The target is major sperm protein from nematodes of the family Onchocercidae, and the sequence used may be one domain of it.

Target sequence: MAQSVPPGDIHTQPGSKIVFNAPYDDKHTYHIKITNAGGRRIGWAIKTTNMRRLGVDPPCGVLDPKENVLMAVSCDTFDASKEDINNDRITIEWTNTPDGAAKQFRREWFQGDGMVRRKNLPIEYNL

The starting design is a 71-residue minibinder: SSRFERMIKQLEGLQEVFVEWLESMYRFFGKKAERAGGLTPEIAKEFKRVFKSIVEEQEKGASDIVEDYLQ

The predicted pose of the binder on its target:
């Protein structure tokens, strides 16, 4: 039943981008608030463009309607003069959980017949 | 400029999300129609609603990216 309907919206704070500030000689960590704005429980997961430089914690989870999570996004040290700083982002993926499923993230929810929605949050590296 | 290139990369990323959305939507509704023995009026109505929602989100996303560049 739940996987036979499209997933509802999420909201994020920040809503449009993630900003890190120089200098990049120490690890930076900021939090993103992800809220399930839909009417059904969702499973959500994060993908990044740069697994070496960017970390996320937790990388996945389950959210009931109106529930939120604070997800840490970190940036390890790097030399901004020597690396591409214009092509990084995180992508939040989410889908409805099956009716009756335990509230525990399962990767297979993203590989079935249910619709998966995605939202990008670009990374801006201030120099 | 570096800022302009960043805006272009962000718009490209948004387009990639949109394409993935369309593919997921097409697969989802194609399977619903197959199980129902064809495209029913109910399935068509749901398709139109979801498609409109996706287009609206795409437009808002693009607007946000362009407005950030202009600031």
């Amino acid at each position: 039943m739940a996987q036979s309907v499209p997933p509802g919206d999420i909201h994020t704070q920040p809503g449009s981008k993630i900003v890190f500030n120089a200098p990049y000689d120490d690890k930076h960590t900021y939090h993103i608030k992800i809220t399930n704005a839909g009417g059904r429980r969702i499973g959500w997961a994060i993908k990044t463009t740069n697994m070496r430089r960017l970390g996320v914690d937790p990388p996945c989870g389950v959210l009931d309607p109106k529930e939120n999570v604070l997800m840490a996004v970190s940036c390890d040290t790097f030399d901004a003069s020597k690396e591409d700083i214009n092509n990084d982002r995180i992508t939040i993926e989410w889908t409805n959980t099956p009716d009756g499923a335990a509230k525990q993230f399962r990767r297979e929810w993203f590989q079935g017949d249910g619709m998966v929605r995605r939202k990008n949050l670009p990374i801006e590296y201030n120099l | 400029s570096s800022r302009f290139e960043r805006m272009i990369k962000q718009l490209e990323g948004l387009q990639e999300v949109f394409v993935e959305w369309l593919e997921s939507m097409y697969r989802f509704f194609g399977k619903k129609a197959e199980r129902a023995g064809g495209l029913t009026p109910e399935i068509a109505k749901e398709f139109k609603r979801v498609f409109k929602s996706i287009v609206e989100e795409q437009e808002k996303g693009a607007s946000d990216i362009v407005e950030d560049y202009l600031q």

Any effect on binding described here is a prediction, since structures and outcomes alike are computed rather than measured.

Two binder helices lie against the target's strands and loops. Along helix 1, Glu16 and Glu20 form salt bridges with target Arg89 and Arg118, and Ser24 hydrogen-bonds to the backbone of target Val116. Further on, Phe28 nestles among target Ser4, Val5, Pro6, Gly114 and Met115, while Lys31 and Arg35 pair with target Asp113. From helix 2, Val50 rests on target Pro6 and Met115, and Glu57 and Asp68 pair with target Arg117 and Lys17.

Each design makes swaps in the reference, the best design so far, which is initially the starting one. Residues belong to the binder unless marked as the target's.

## Design 1

With p.Arg6Gln and p.Phe28Tyr, predicted affinity is far lower than the reference's. Arg6 lies against target Glu124 in the reference, and Phe28 sits between two target loops. The variant cannot be placed reliably, so its contacts are unknown. Tyrosine's hydroxyl may fit poorly between the loops, or losing a positive charge beside the glutamate may matter.

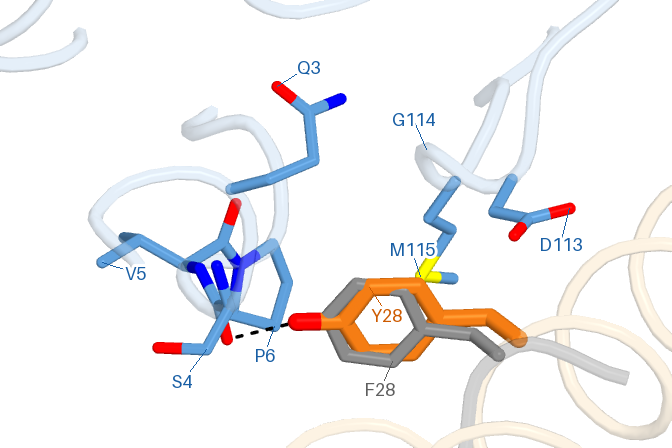
The p.Phe28Tyr swap, old side chain in gray and new in orange, with target residues including Pro6 and Met115 in blue. Dashes in these pictures mark polar contacts in a single prediction; the text goes by what most predictions agree on, which may be fewer bonds.

## Design 2

Combining p.Gln10Phe with p.Lys31His leaves predicted affinity about the same, and the reference stands. Phe10 keeps the glutamine's contact with target Pro122 and adds target Ile123. His31 stays against target Asp113, with a hydrogen bond replacing the salt bridge. Both swaps seem tolerated, though opposing effects could be cancelling.

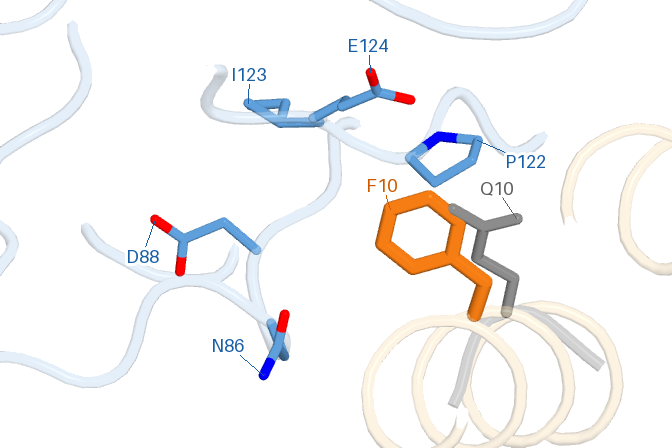
The p.Gln10Phe swap beside target Pro122, Ile123 and Glu124.

## Design 3

The design carrying p.Met25Trp and p.Glu57Lys is far inferior by the score. In the reference, Met25 touches target Met115, and Glu57 pairs with target Arg117 while lying near target Asp9. No dependable binding mode emerges after the swaps. Tryptophan may be too bulky, and lysine could repel the arginine despite suiting the aspartate.

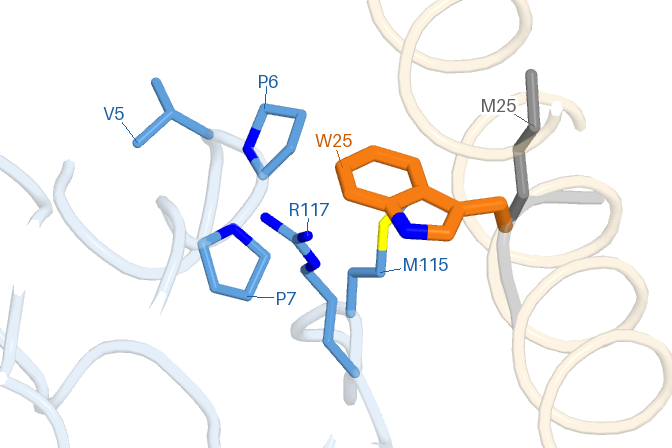
The p.Met25Trp swap, overlaid on the reference pose, near target Pro6, Met115 and Arg117.

## Design 4

Predicted affinity is much lower with p.Phe28Leu and p.Lys31Ser. The swaps remove the aromatic ring between the target loops and the charge that pairs with target Asp113. Smaller side chains plausibly reach less of this patch, but the variant's placement is too uncertain to tell.

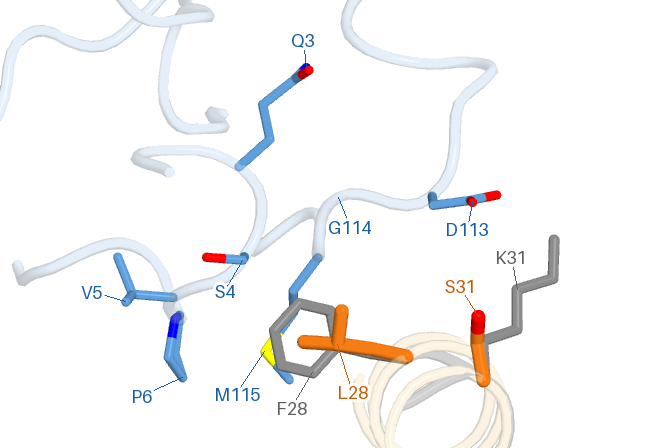
The p.Phe28Leu and p.Lys31Ser swaps, overlaid on the reference pose, with target Pro6, Asp113 and Met115.

## Design 5

Together, p.Gln10Leu and p.Lys31Ala give lower predicted affinity. The original residues meet target Pro122 and Asp113, respectively, and the new contacts are unresolved. Unlike lysine or histidine, alanine offers the aspartate no polar partner, which may explain the difference from design 2, although leucine could also contribute.

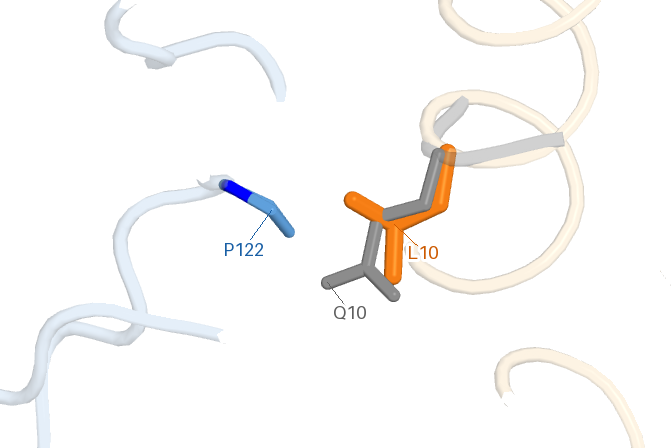
The p.Gln10Leu swap next to target Pro122.

## Design 6

On its own, p.Lys52Val is about level with the reference by the score and is not kept. Neither lysine nor valine makes a lasting contact with the target from this helix 2 position, which probably explains the indifference.

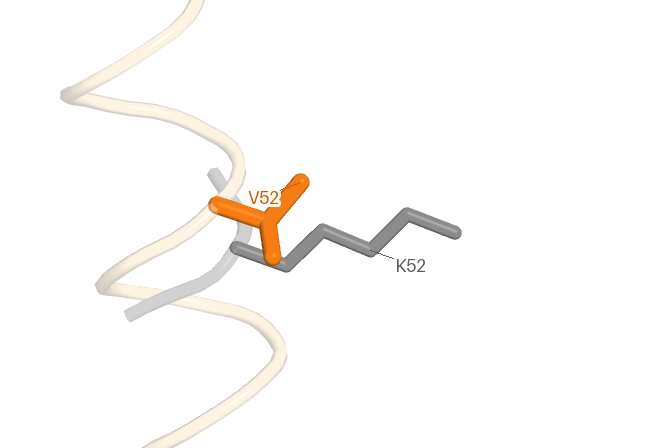
The p.Lys52Val swap, with no target residue near enough to draw.

## Design 7

The single swap p.Arg35Gln lowers predicted affinity. Arg35 forms a salt bridge with target Asp113 that neutral glutamine cannot reproduce, and the variant has no well-defined position on the target. This suggests that positive charge here helps hold helix 1 against that loop.

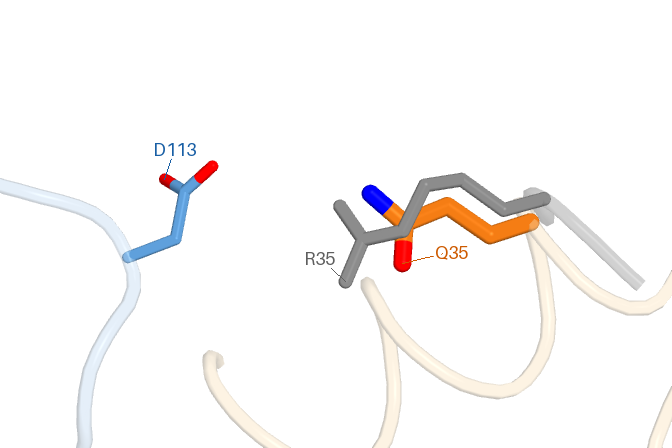
The p.Arg35Gln swap beside target Asp113.

## Design 8

With p.Val17Trp, the design is inferior by the score. Val17 lies against target Arg118 and Asn120, whereas the tryptophan's contacts cannot be assigned with confidence. The space between helix and strand may suit a compact side chain better than a large indole.

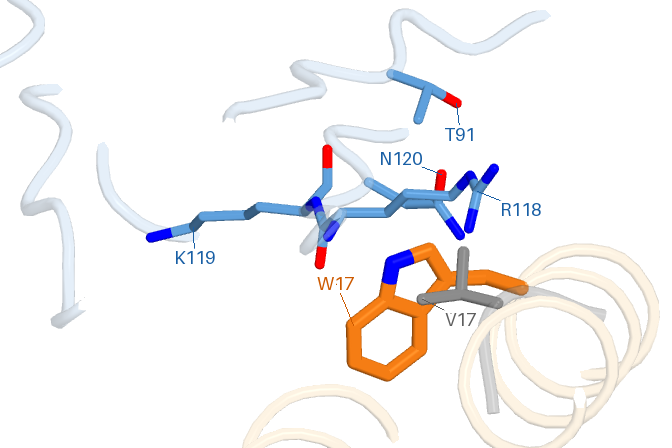
The p.Val17Trp swap with target Thr91, Arg118, Lys119 and Asn120.

## Design 9

Introducing p.Leu14Pro makes predicted affinity far lower. Leu14 only grazes target Asn120, so that contact seems too small to explain the drop, and the variant yields no trustworthy complex. Proline lacks the backbone amide hydrogen that a helix relies on and probably distorts helix 1.

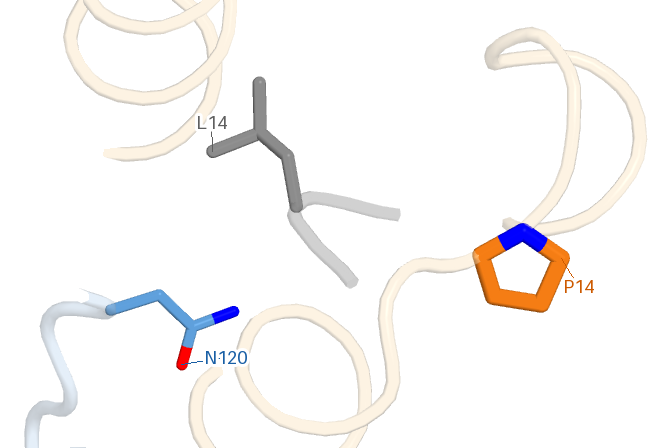
The p.Leu14Pro swap, overlaid on the reference pose, near target Asn120.

## Design 10

The pair p.Phe29Ala and p.Glu46Asn is far inferior by the score. In the reference, Phe29 just brushes target Met115, as Glu46 does target Pro6, and the variant's arrangement is uncertain. These light contacts do not explain so large a loss. Removing phenylalanine might loosen the binder's own packing.

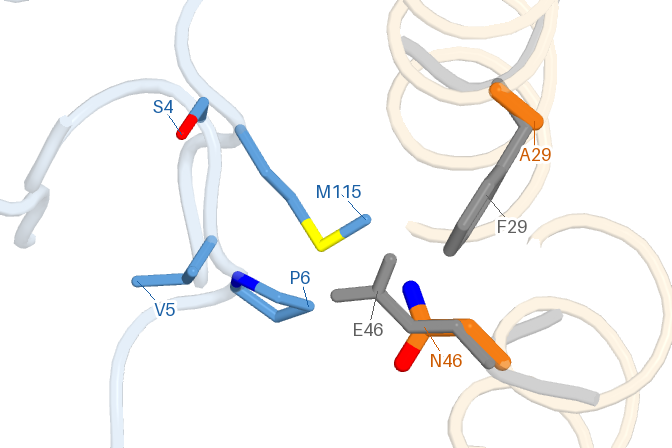
The p.Glu46Asn and p.Phe29Ala swaps, overlaid on the reference pose, with target Pro6 and Met115.

## Design 11

Predicted affinity is higher with p.Lys48Met and p.Ser53Glu, and both swaps enter the reference. Neither original residue contacts the target consistently, nor does Met48, while Glu53 just reaches target Arg117. Elsewhere, Glu57 loses its salt bridge to that arginine, Val17 gains contact with target Thr91, and Glu20 pairs with target Lys47. Another acid may suit this basic surface, but neither swap can be credited separately.

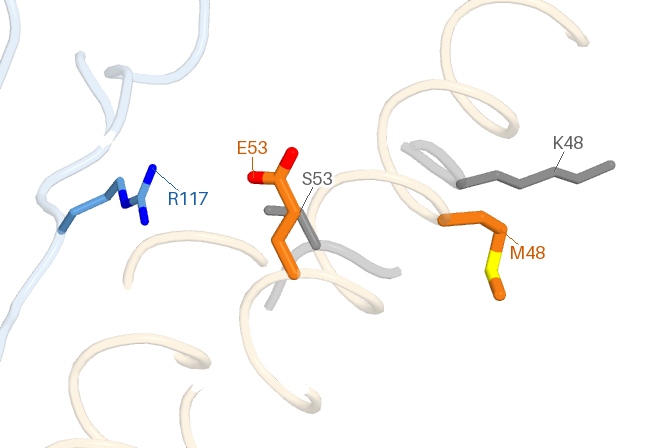
The p.Ser53Glu and p.Lys48Met swaps, shown with target Arg117.

## Design 12

Against the new reference, p.Ser24Tyr with p.Phe28Tyr has far lower predicted affinity. Ser24 sits close enough to hydrogen-bond to the backbone of target Val116, so a large ring could crowd that spot, although no reliable complex is available to show it. Tyr28, replacing the ring between the target loops, is shared with design 1 and is also suspect.

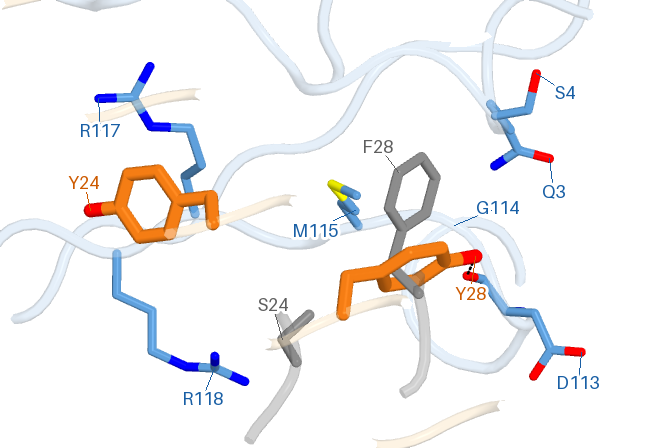
The p.Phe28Tyr and p.Ser24Tyr swaps near target Ser4, Gly114, Met115 and Arg117.

## Design 13

By the score, p.Phe28Leu plus p.Glu53Leu is far inferior. The design gives up both the ring against target Pro6 and Met115 and the acid near target Arg117, and where the leucines settle is unclear. Leu28 again accompanies a large drop, though again alongside another swap.

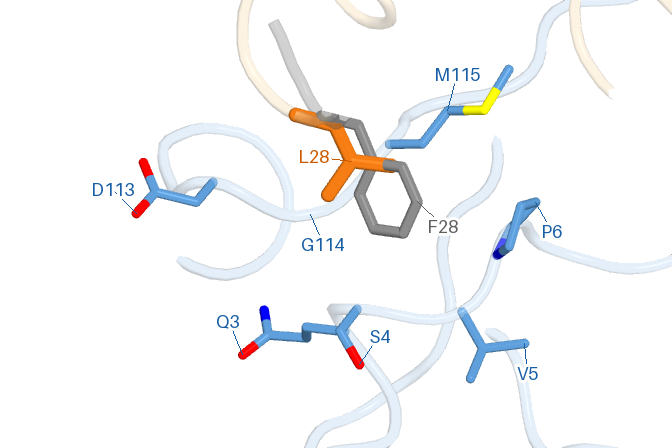
The p.Phe28Leu swap among target Ser4, Val5, Pro6, Gly114 and Met115.

## Design 14

Making p.Glu57Asp and p.Asp68Lys together gives much lower predicted affinity. Glu57 now only skims target Lys119, while Asp68 pairs with target Lys17 and lies near the like-charged target Glu124. The new contacts are undetermined. Reversing the charge at position 68 may turn attraction to target Lys17 into repulsion, though shortening residue 57 could also matter.

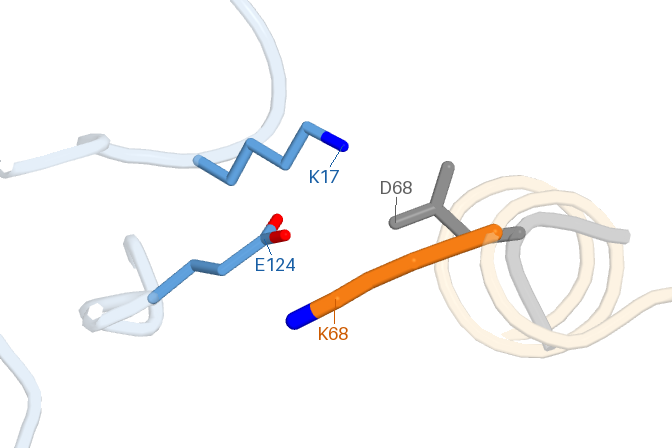
The p.Asp68Lys swap with target Lys17 and Glu124.

## Design 15

With p.Gln58Phe and p.Gly61Glu, the design is far superior by the score and becomes the reference. Gly61 has no regular target contact, whereas Glu61 hydrogen-bonds to the backbone of target Asn120. Position 58 makes no sustained contact before or after. Glutamate may both tie helix 2 to the strand and favor a helix more than glycine does, while Phe58 could help within the binder. Their contributions are not separated.

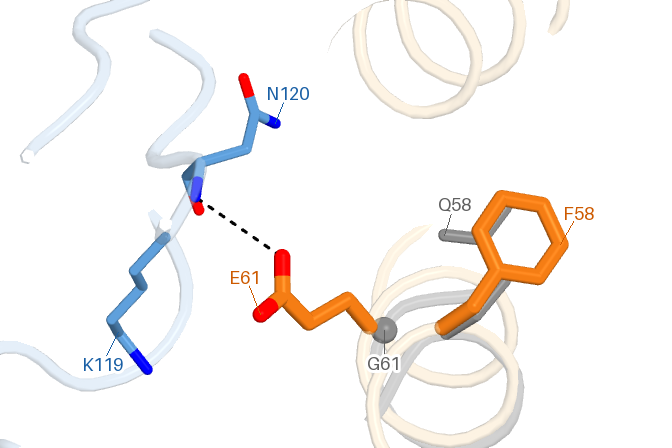
The p.Gly61Glu and p.Gln58Phe swaps, shown with target Lys119 and Asn120.

## Design 16

The swaps p.Lys9Gln and p.Phe28Val leave predicted affinity far lower. In the current reference, Lys9 pairs with target Asp84 and touches target Asn86, whereas Gln9 hydrogen-bonds to target Asn87. Val28 retains target Ser4, Gly114 and Met115 but loses target Val5 and Pro6.

The binder also shifts. Gly13 gains a backbone hydrogen bond with target Asn120 and Phe29 meets target Met115, while Arg6, Leu14 and Val17 lose contact with target Asn86, Asn120 and Thr91, respectively. Valine may be too short to fill the site, though the lost salt bridge could share the blame.

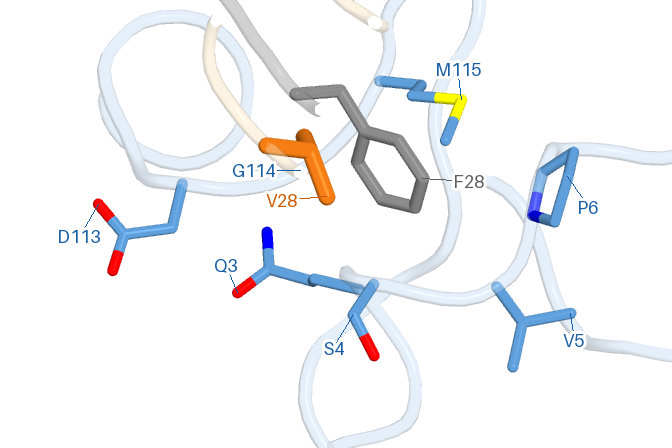
The p.Phe28Val swap with target Ser4, Val5, Pro6, Gly114 and Met115.

## Design 17

Alone, p.Phe28Ser is far inferior by the score. Of the ring's partners, serine keeps only target Met115. Ser24 and Phe29 gain contact with that methionine and Gly13 makes a backbone hydrogen bond with target Asn120, but Arg6 and Lys9 leave target Asn86, and Lys9 loses its salt bridge to target Asp84. This design isolates position 28 and suggests that the ring's broad packing across both loops is hard to replace.

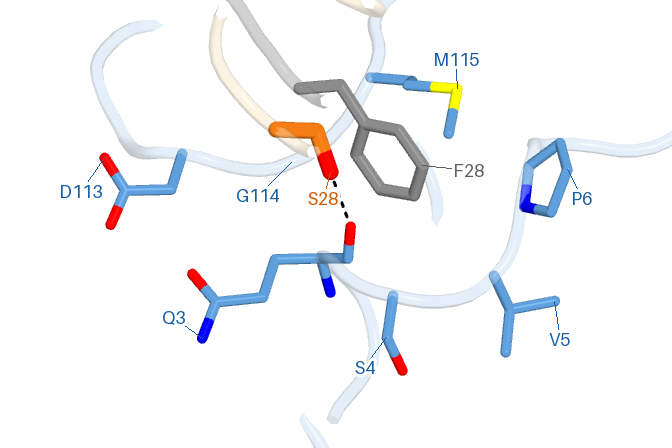
The p.Phe28Ser swap with target Ser4, Val5, Pro6, Gly114 and Met115.

## Design 18

With p.Trp21Asn, predicted affinity is higher, and the swap is carried into the reference. Trp21 lies against target Arg117 and Arg118. Asn21 keeps contact with target Arg118 and hydrogen-bonds to its backbone. Elsewhere, Glu61 gains a salt bridge with target Lys119 and Glu20 no longer sits close to target Glu93, while Leu14 and Val17 lose contact with target Asn120 and Thr91. A small amide that bonds to the strand seems to suit this spot better than a bulky ring.

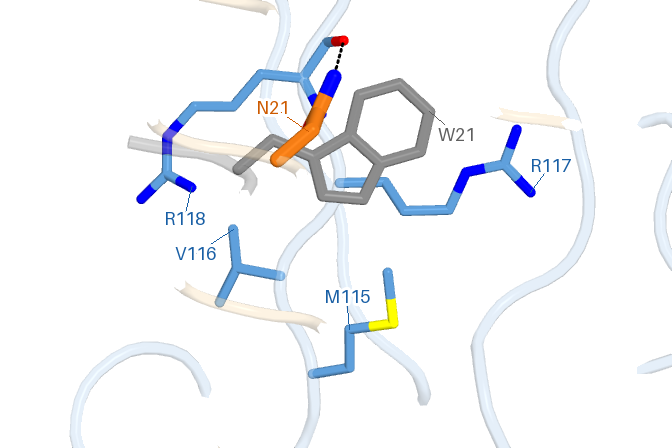
The p.Trp21Asn swap beside target Met115, Val116, Arg117 and Arg118.

## The resulting binder

Design 18 is the best overall, with far higher predicted affinity than the start. It carries p.Trp21Asn, p.Lys48Met, p.Ser53Glu, p.Gln58Phe and p.Gly61Glu, and its interface is modelled with confidence.

Final sequence: SSRFERMIKQLEGLQEVFVENLESMYRFFGKKAERAGGLTPEIAKEFMRVFKEIVEEFEKEASDIVEDYLQ

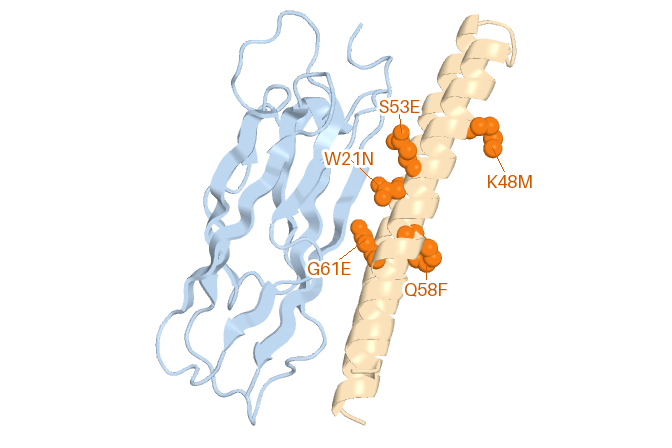
The whole final complex, with the target in pale blue, the binder in pale orange, and side chains that differ from the start as orange spheres.

The predictions favor phenylalanine at position 28, spanning target Ser4, Val5, Pro6, Gly114 and Met115, with nonpolar Met25 and Val50 on the same patch. Every design replacing that ring fares far worse, although only serine is tested alone. Beside target Asp113, they favor positive Arg35 and probably a polar partner such as lysine or histidine at position 31.

Along the target's stretch from Val116 to Asn120, the favored helix 1 side chains are compact: Val17 for packing, and Asn21 and Ser24 for hydrogen bonds to the target backbone. Acids meet the surrounding positive charges, with Glu16, Glu20, Glu53, Glu61 and Asp68 pairing with target Arg89, Arg118, Arg117, Lys119 and Lys17, respectively. Support for these acids comes from modelled contacts and paired swaps, so their individual worth is uncertain.

The predictions argue against proline at position 14, tryptophan at 17, a small side chain at 28 and loss of the charge at 35, and they prefer asparagine to tryptophan at 21. More tentatively, they also disfavor large rings at 24 and 25, trimming Phe29, and lysine in place of the acids at 57 and 68.